The target is NusB, a transcription antitermination protein from Mycoplasma. The site is a mostly helical surface, bordered by loops, that mixes nonpolar, polar and charged side chains. The binder is a nanobody, and both chains are numbered sequentially as shown.

Target: METSSSAIWKRRVSVVQVIYSELITDQDFSKIDLSDQRDNWIDFENKIFDNYLNNKHKYISLVESYLKSNWSLERLNTLCASILLEAISEFYVFKTPVKVLITESVKTAKNYCDENEYRIVNRVLEDFLKNEAVNT

Starting nanobody: EVQLVESGGGLVQPGGSLRLSCTTSTSLSSISLQGWYRQAPGKQRELVASILILNLKYYADSMKGRFTISRDNARNTVFLEMNNLTTEDTAVYYCNATRLRSLRRRRDYWGQGTQVTVSS

Co-folded model of the target and the binder:
């Protein structure tokens, strides 16, 4: 069994996985029974995912505002998009410290994405958290 | 182009078991979603089970507890373990793979199908 921080990282990855599934299936997961996929979730995962569902379009717009002007979420690697959406939602729910969010999200990106892709995750999160954490 | 080859179908008695295999022509690390579908005569094709690149698994409600999807990345193969089979499981079973990098770059591939027949 890994440390408690590693256990929390795995819980974030679980939320990333379900967000990813929603994006690639193009289904509205607010209207689908996900009890099997959420079976071992605690308050942490449930609040992050529910907040994402309630703010999906707002958070997609936020991610897009930090991309190049001719880019939309649909052009971004979908796993990177999912990592970013989880991180933004977690920030608004729990105010997770900036350094923790960036470190953990980049860790996920490094495990599953190529170098160019995890650098995008890092850049977008740095810019988002610099602007939004200061203003909240 | 991704090619999919199913195997493991055949004739089995009710209560029996079968293991279907789907071998892909490319590394599974490049495939975002794989699944098994089935089509019985006169019915529409329906999802049986799927597995995502991050190993998240989905099963149709009627298959839960009886069927298990799994993946062997070293052999580029996805499996469907089918247990406690009934005549209602008689169908052609199709392997499907989705290659996706971004939502704009999505391709779906289908195998030729393998027949599963459950009869006494």
């Amino acid at each position: 069994m890994e440390t408690s921080s590693s256990a929390i990282w795995k819980r974030r990855v679980s939320v990333v996985q379900v967000i990813y599934s929603e994006l690639i299936t193009d289904q509205d997961f607010s209207k689908i029974d996900l009890s099997d996929q959420r079976d071992n979730w605690i308050d942490f995962e449930n609040k992050i995912f529910d907040n994402y569902l309630n703010n999906k379009h707002k958070y997609i717009s936020l991610v897009e505002s930090y991309l190049k002007s001719n880019w939309s979420l649909e052009r971004l690697n979908t796993l990177c998009a999912s990592i970013l959406l989880e991180a933004i939602s977690e920030f608004y729910v729990f105010k997770t410290p900036v350094k923790v969010l960036i470190t953990e999200s980049v860790k996920t990106a490094k495990n599953y994405c190529d170098e160019n892709e995890y650098r995008i995750v890092n850049r977008v999160l740095e810019d988002f958290l610099k602007n939004e954490a200061v203003n909240t | 182009e991704v090619q999919l080859v199913e195997s493991g179908g055949g004739l089995v008695q009710p209560g029996g078991s079968l293991r279907l295999s789907c071998t892909t022509s490319t590394s599974l690390s490049s495939i975002s979603l794989q699944g098994w579908y089935r089509q019985a005569p006169g019915k529409q094709r329906e999802l049986v089970a799927s597995i995502l690149i991050l190993n998240l698994k989905y099963y149709a409600d009627s298959m839960k507890g009886r069927f298990t999807i799994s993946r062997d990345n070293a052999r580029n193969t996805v499996f469907l373990e089918m247990n406690n089979l009934t005549t209602e499981d008689t169908a052609v079973y199709y392997c499907n793979a989705t290659r996706l990098r971004s939502l704009r770059r999505r391709r779906d591939y289908w195998g030729q199908g393998t027949q599963v027949t459950v009869s006494s």

All structures and binding effects described here are computed, and none is measured. Each candidate changes the parent sequence, the best nanobody so far, and is compared with it.

## Candidate 1

Q: What does Y58L in CDR2 do?

A: Predicted affinity rises, and Y58L enters the parent sequence. Tyrosine hydrogen-bonds to target S21 and lies against Q37, whereas leucine settles against target T25 and F29. Nonpolar packing there apparently outweighs the lost bond.

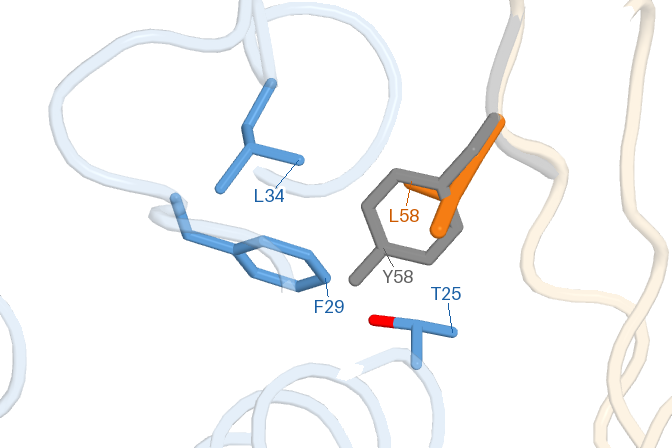
Y58L near target T25, F29 and L34, with the old side chain gray (overlaid on the new pose), the new one orange and target residues blue. In every panel, a dashed line is a polar contact in that particular model; some don't hold up in repeat predictions, and the text doesn't count them.

## Candidate 2

Q: How does L52Q/L56S in CDR2 fare?

A: The pair is predicted to weaken binding and is dropped. Glutamine still touches target S21 and I24, adding Y20 and a hydrogen bond to S21. Serine bonds to target Q37, which leucine only packs against. Binder R101 loses its salt bridges. The new bonds may not repay the loss of two leucines, but neither change is isolated.

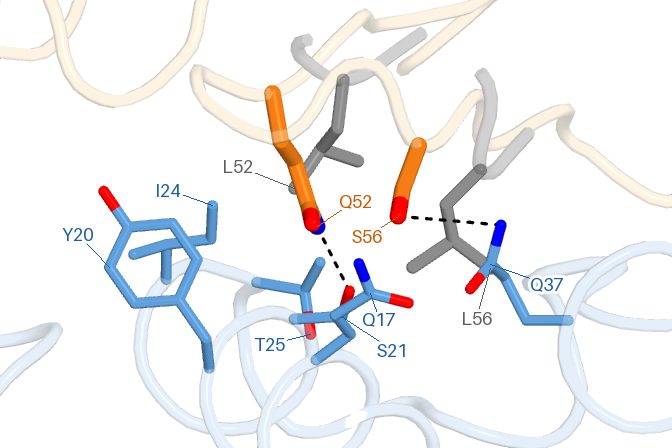
L52Q/L56S with target Y20, S21, I24 and Q37.

## Candidate 3

Q: What follows from R104H in CDR3?

A: It is predicted to be neutral, so the parent sequence stays. Histidine keeps the backbone bond to target E74 and the packing on R75, without arginine's positive charge beside R75. Lost packing on E74, and binder S102's lost bond to it, may offset that relief.

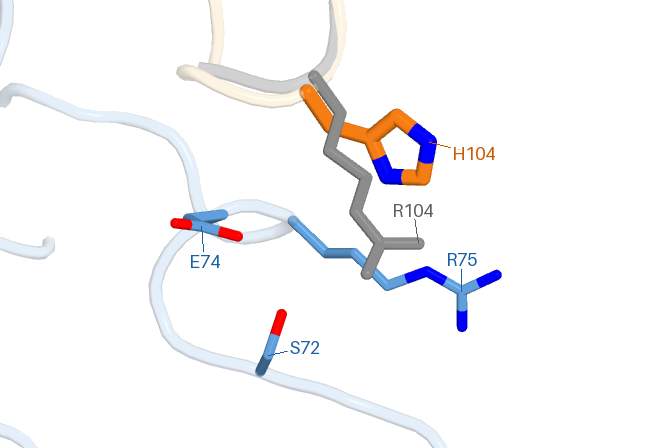
R104H beside target S72, E74 and R75.

## Candidate 4

Q: How does R101Q in CDR3 affect binding?

A: Predicted affinity is essentially unchanged, and arginine stays. Its salt bridges to target D114 and E117 give way to a hydrogen bond with E117, while the backbone bond to T78 survives. The charge pairing therefore seems dispensable.

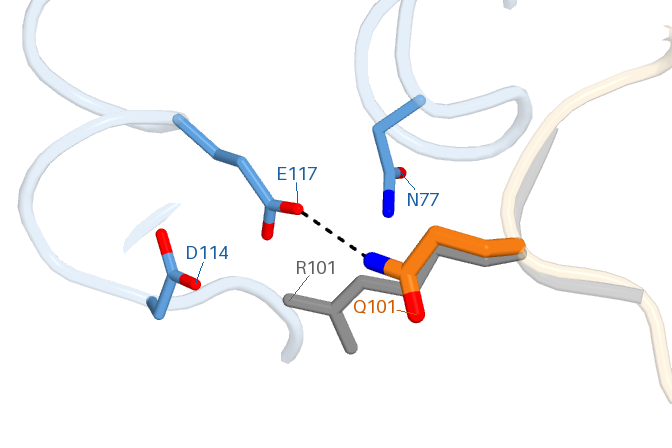
R101Q near target N77, D114 and E117.

## Candidate 5

Q: What happens with R101P/S102T in CDR3?

A: This candidate is inferior by the score and is set aside. Proline keeps the backbone bond to target T78 but cannot reproduce either salt bridge. Threonine retains serine's contacts with target E74 and R75 and adds L76. Since R101Q tolerates losing the bridges, proline's rigidity or lack of a polar side chain may matter, though threonine cannot be excluded.

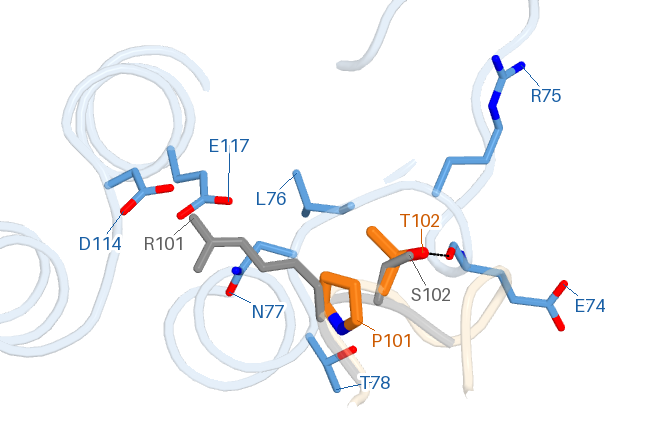
R101P/S102T with target E74, R75, L76, T78, D114 and E117.

## Candidate 6

Q: What is the effect of L56H in CDR2?

A: Predicted affinity falls, so leucine remains. Histidine preserves the contact with target Q37, adds V18 and hydrogen-bonds to S21. These gains do not explain the result, although burying a polar ring may carry a cost.

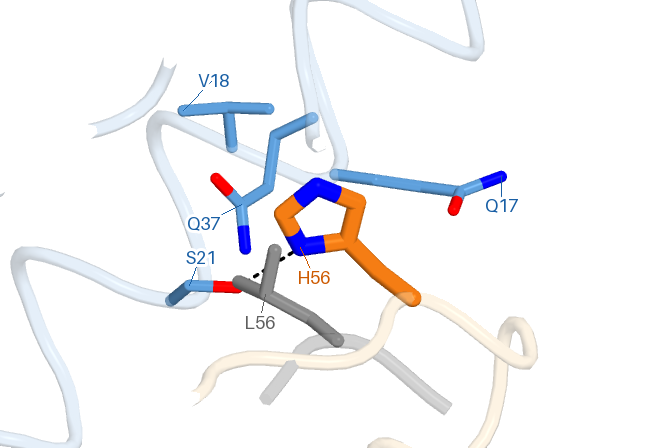
L56H among target Q17, V18, S21 and Q37.

## Candidate 7

Q: How does L56N/L58W in CDR2 compare?

A: It is predicted to be deleterious and is not kept. Asparagine leaves target Q37 for Q17 and bonds to S21. Tryptophan also bonds to S21, keeps F29, and trades T25 for L34 and Q37. Either change could be responsible, but this again pairs a polar residue at binder position 56 with a predicted loss.

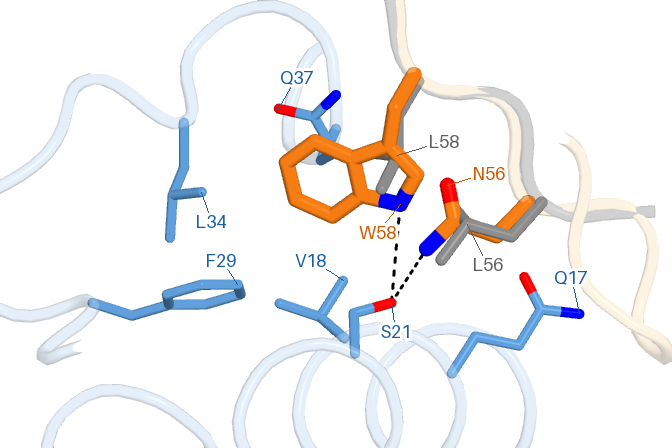
L56N/L58W near target Q17, S21, F29, L34 and Q37, with the old binder overlaid on the new pose.

## Candidate 8

Q: What does R106S in CDR3 do?

A: Predicted affinity falls sharply, and the change is rejected. Arginine hydrogen-bonds to the backbone of target I24, whereas the serine variant cannot be placed reliably on the target. Serine is probably too short to supply that anchor.

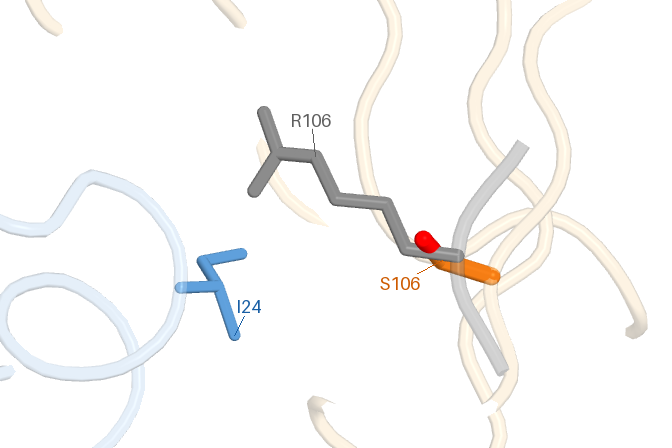
R106S and target I24.

## Candidate 9

Q: How does L100K in CDR3 fare?

A: It is predicted to weaken binding, so the parent sequence stands. Leucine rests on target I24 and T78. Lysine keeps I24, bonds to L23 and T78, and forms a salt bridge with D26. However, binder L103 loses its packing on I24 and binder R101 loses its bridges, suggesting that the charged chain disturbs the loop's fit.

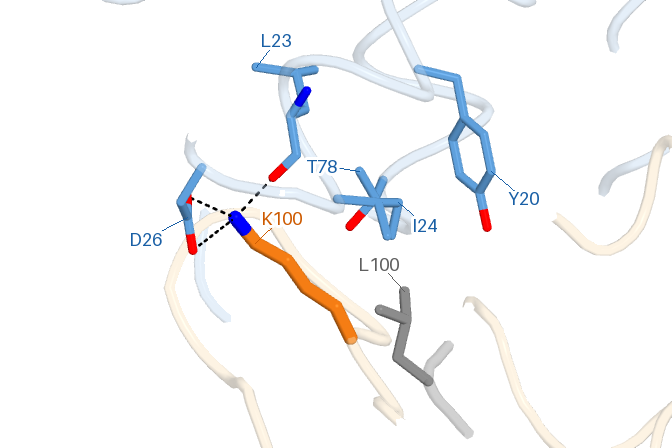
L100K with target L23, I24, D26 and T78.

## Candidate 10

Q: What comes of S32A/S102D, spanning CDR1 and CDR3?

A: The pair is predicted to be strongly deleterious and is discarded. No dependable bound structure emerges. Binder S32 only grazes target Y20 and I24, while binder S102 bonds to the backbone of target E74. Aspartate near that acidic residue is a plausible cause, but is not tested alone.

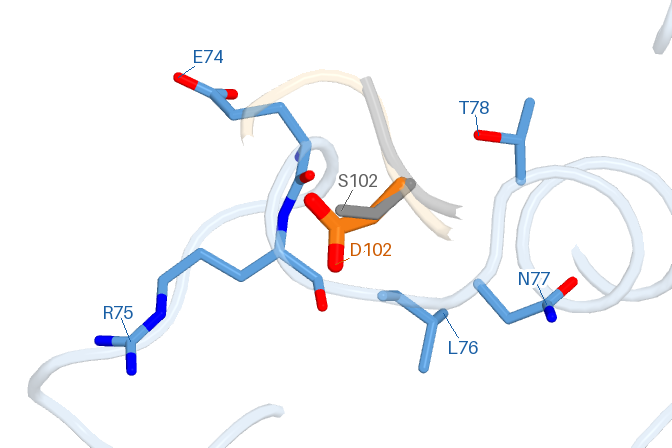
S102D beside target E74, R75, L76 and T78.

## Candidate 11

Q: What follows from L33H in CDR1?

A: Predicted affinity falls, and leucine is retained. The contact shifts from target T25 to I24, where a polar ring probably fits less well than an aliphatic chain.

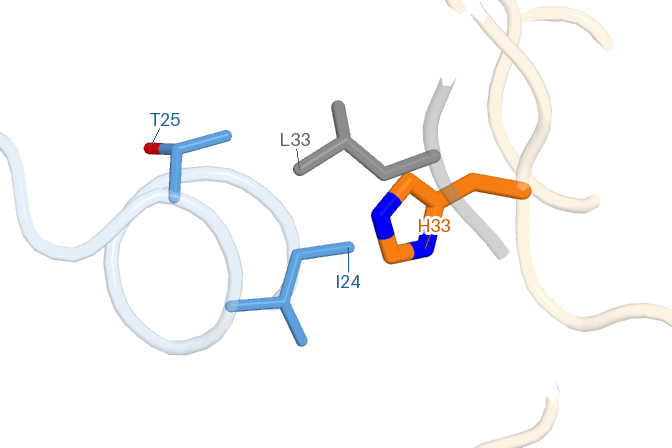
L33H with target I24 and T25.

## Candidate 12

Q: How does S102G/L103M in CDR3 compare?

A: It is far inferior by the score and is abandoned, its placement uncertain. In the parent sequence, both residues bond to target E74, and the leucine also covers I24 and bonds to T78. Glycine and methionine are both more flexible and might loosen this segment, but their effects cannot be separated.

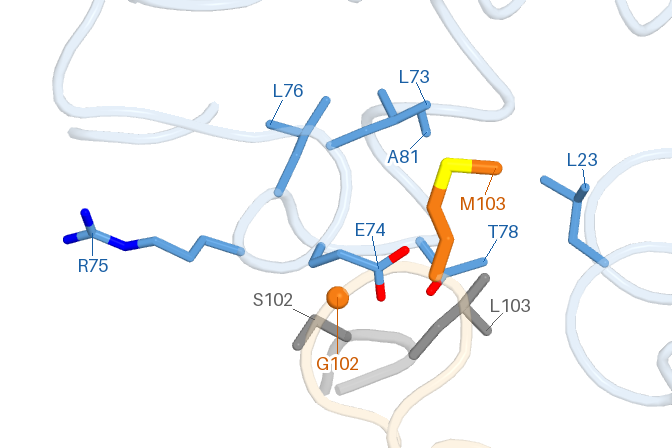
S102G/L103M near target L23, E74, R75 and T78.

## Candidate 13

Q: What happens with L100K/R104A in CDR3?

A: It is predicted to weaken binding greatly and is not adopted. The model finds no convincing pose. L100K alone does less damage, so alanine appears to add to the loss. Arginine and histidine both pack on target R75, which alanine may be too small to do.

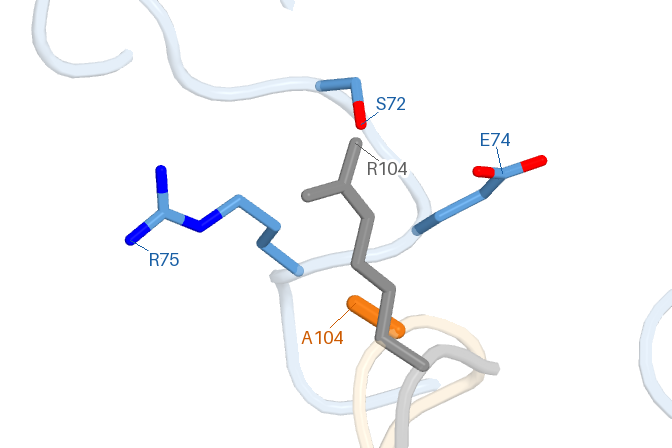
R104A beside target S72, E74 and R75.

## Candidate 14

Q: What is the effect of L54F in CDR2?

A: It is predicted to be beneficial and joins the parent sequence. Leucine touches only target Q17, while phenylalanine also reaches Y20, L79 and Y112. The larger ring appears to fill a hydrophobic patch lined by two tyrosines.

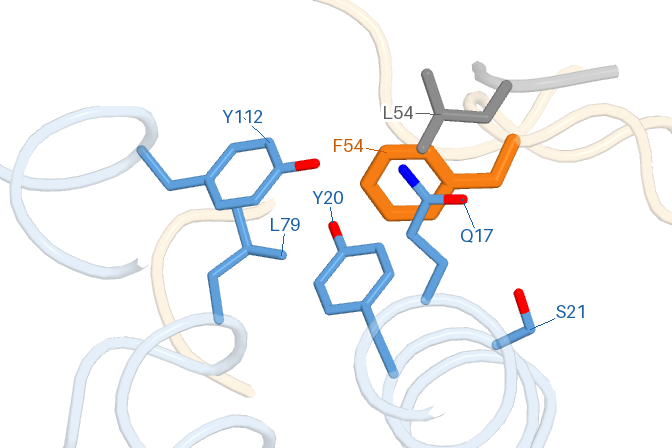
L54F among target Q17, Y20, L79 and Y112.

## Candidate 15

Q: How does L52D/S102T, spanning CDR2 and CDR3, fare?

A: The pair is predicted to strengthen binding, and both changes are kept. Aspartate exchanges leucine's packing on target S21, I24 and T25 for a hydrogen bond to S21, while binder L33 picks up I24. Threonine gives up serine's bond to target E74 but packs on L76 as well as R75. Both changes are plausible contributors, and neither is isolated.

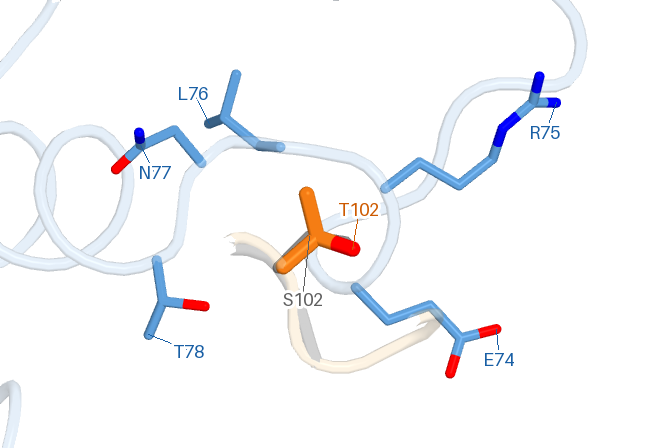
S102T with target E74, R75, L76 and T78.

## Candidate 16

Q: What does L58D in CDR2 do?

A: Predicted affinity falls steeply, so leucine stays. Aspartate leaves target T25 and F29 and touches only I32, while binder L33 and L56 lose contacts too. A short, charged side chain seems poorly suited to this largely nonpolar patch.

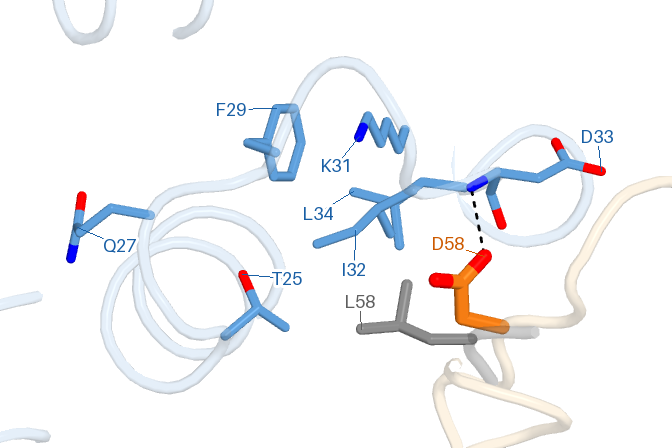
L58D near target T25, F29, I32 and D33.

## What the predictions favor

The best design carries L52D/L54F/Y58L/S102T and is far superior to the start by the score, with a confidently predicted interface.

Final nanobody: EVQLVESGGGLVQPGGSLRLSCTTSTSLSSISLQGWYRQAPGKQRELVASIDIFNLKLYADSMKGRFTISRDNARNTVFLEMNNLTTEDTAVYYCNATRLRTLRRRRDYWGQGTQVTVSS

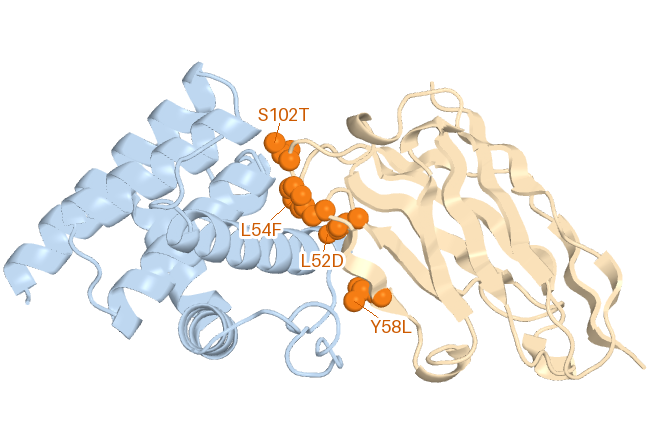
The final complex, with the target pale blue, the binder pale orange and the changed side chains as orange spheres.

In CDR2, the predictions favor an aromatic ring at position 54 against target Y20, L79 and Y112, leucine at 58 against T25 and F29, and leucine at 56 near V18, S21 and Q37. In CDR1, leucine at 33 covers target I24 and T25. Binder D52, bonded to target S21, is favored together with T102.

CDR3 holds target E74 and T78 largely through its backbone, with binder L100 and L103 on target I24. The predictions favor arginine's long reach from position 106 to the I24 backbone and a sizeable side chain at 104, while 101 accepts glutamine in place of its charge.

They disfavor polar replacements for the leucines at binder positions 33, 56, 58 and 100, even where new hydrogen bonds form, and serine at 106. Proline at 101, aspartate or glycine at 102, and methionine at 103 are suspect only as members of pairs.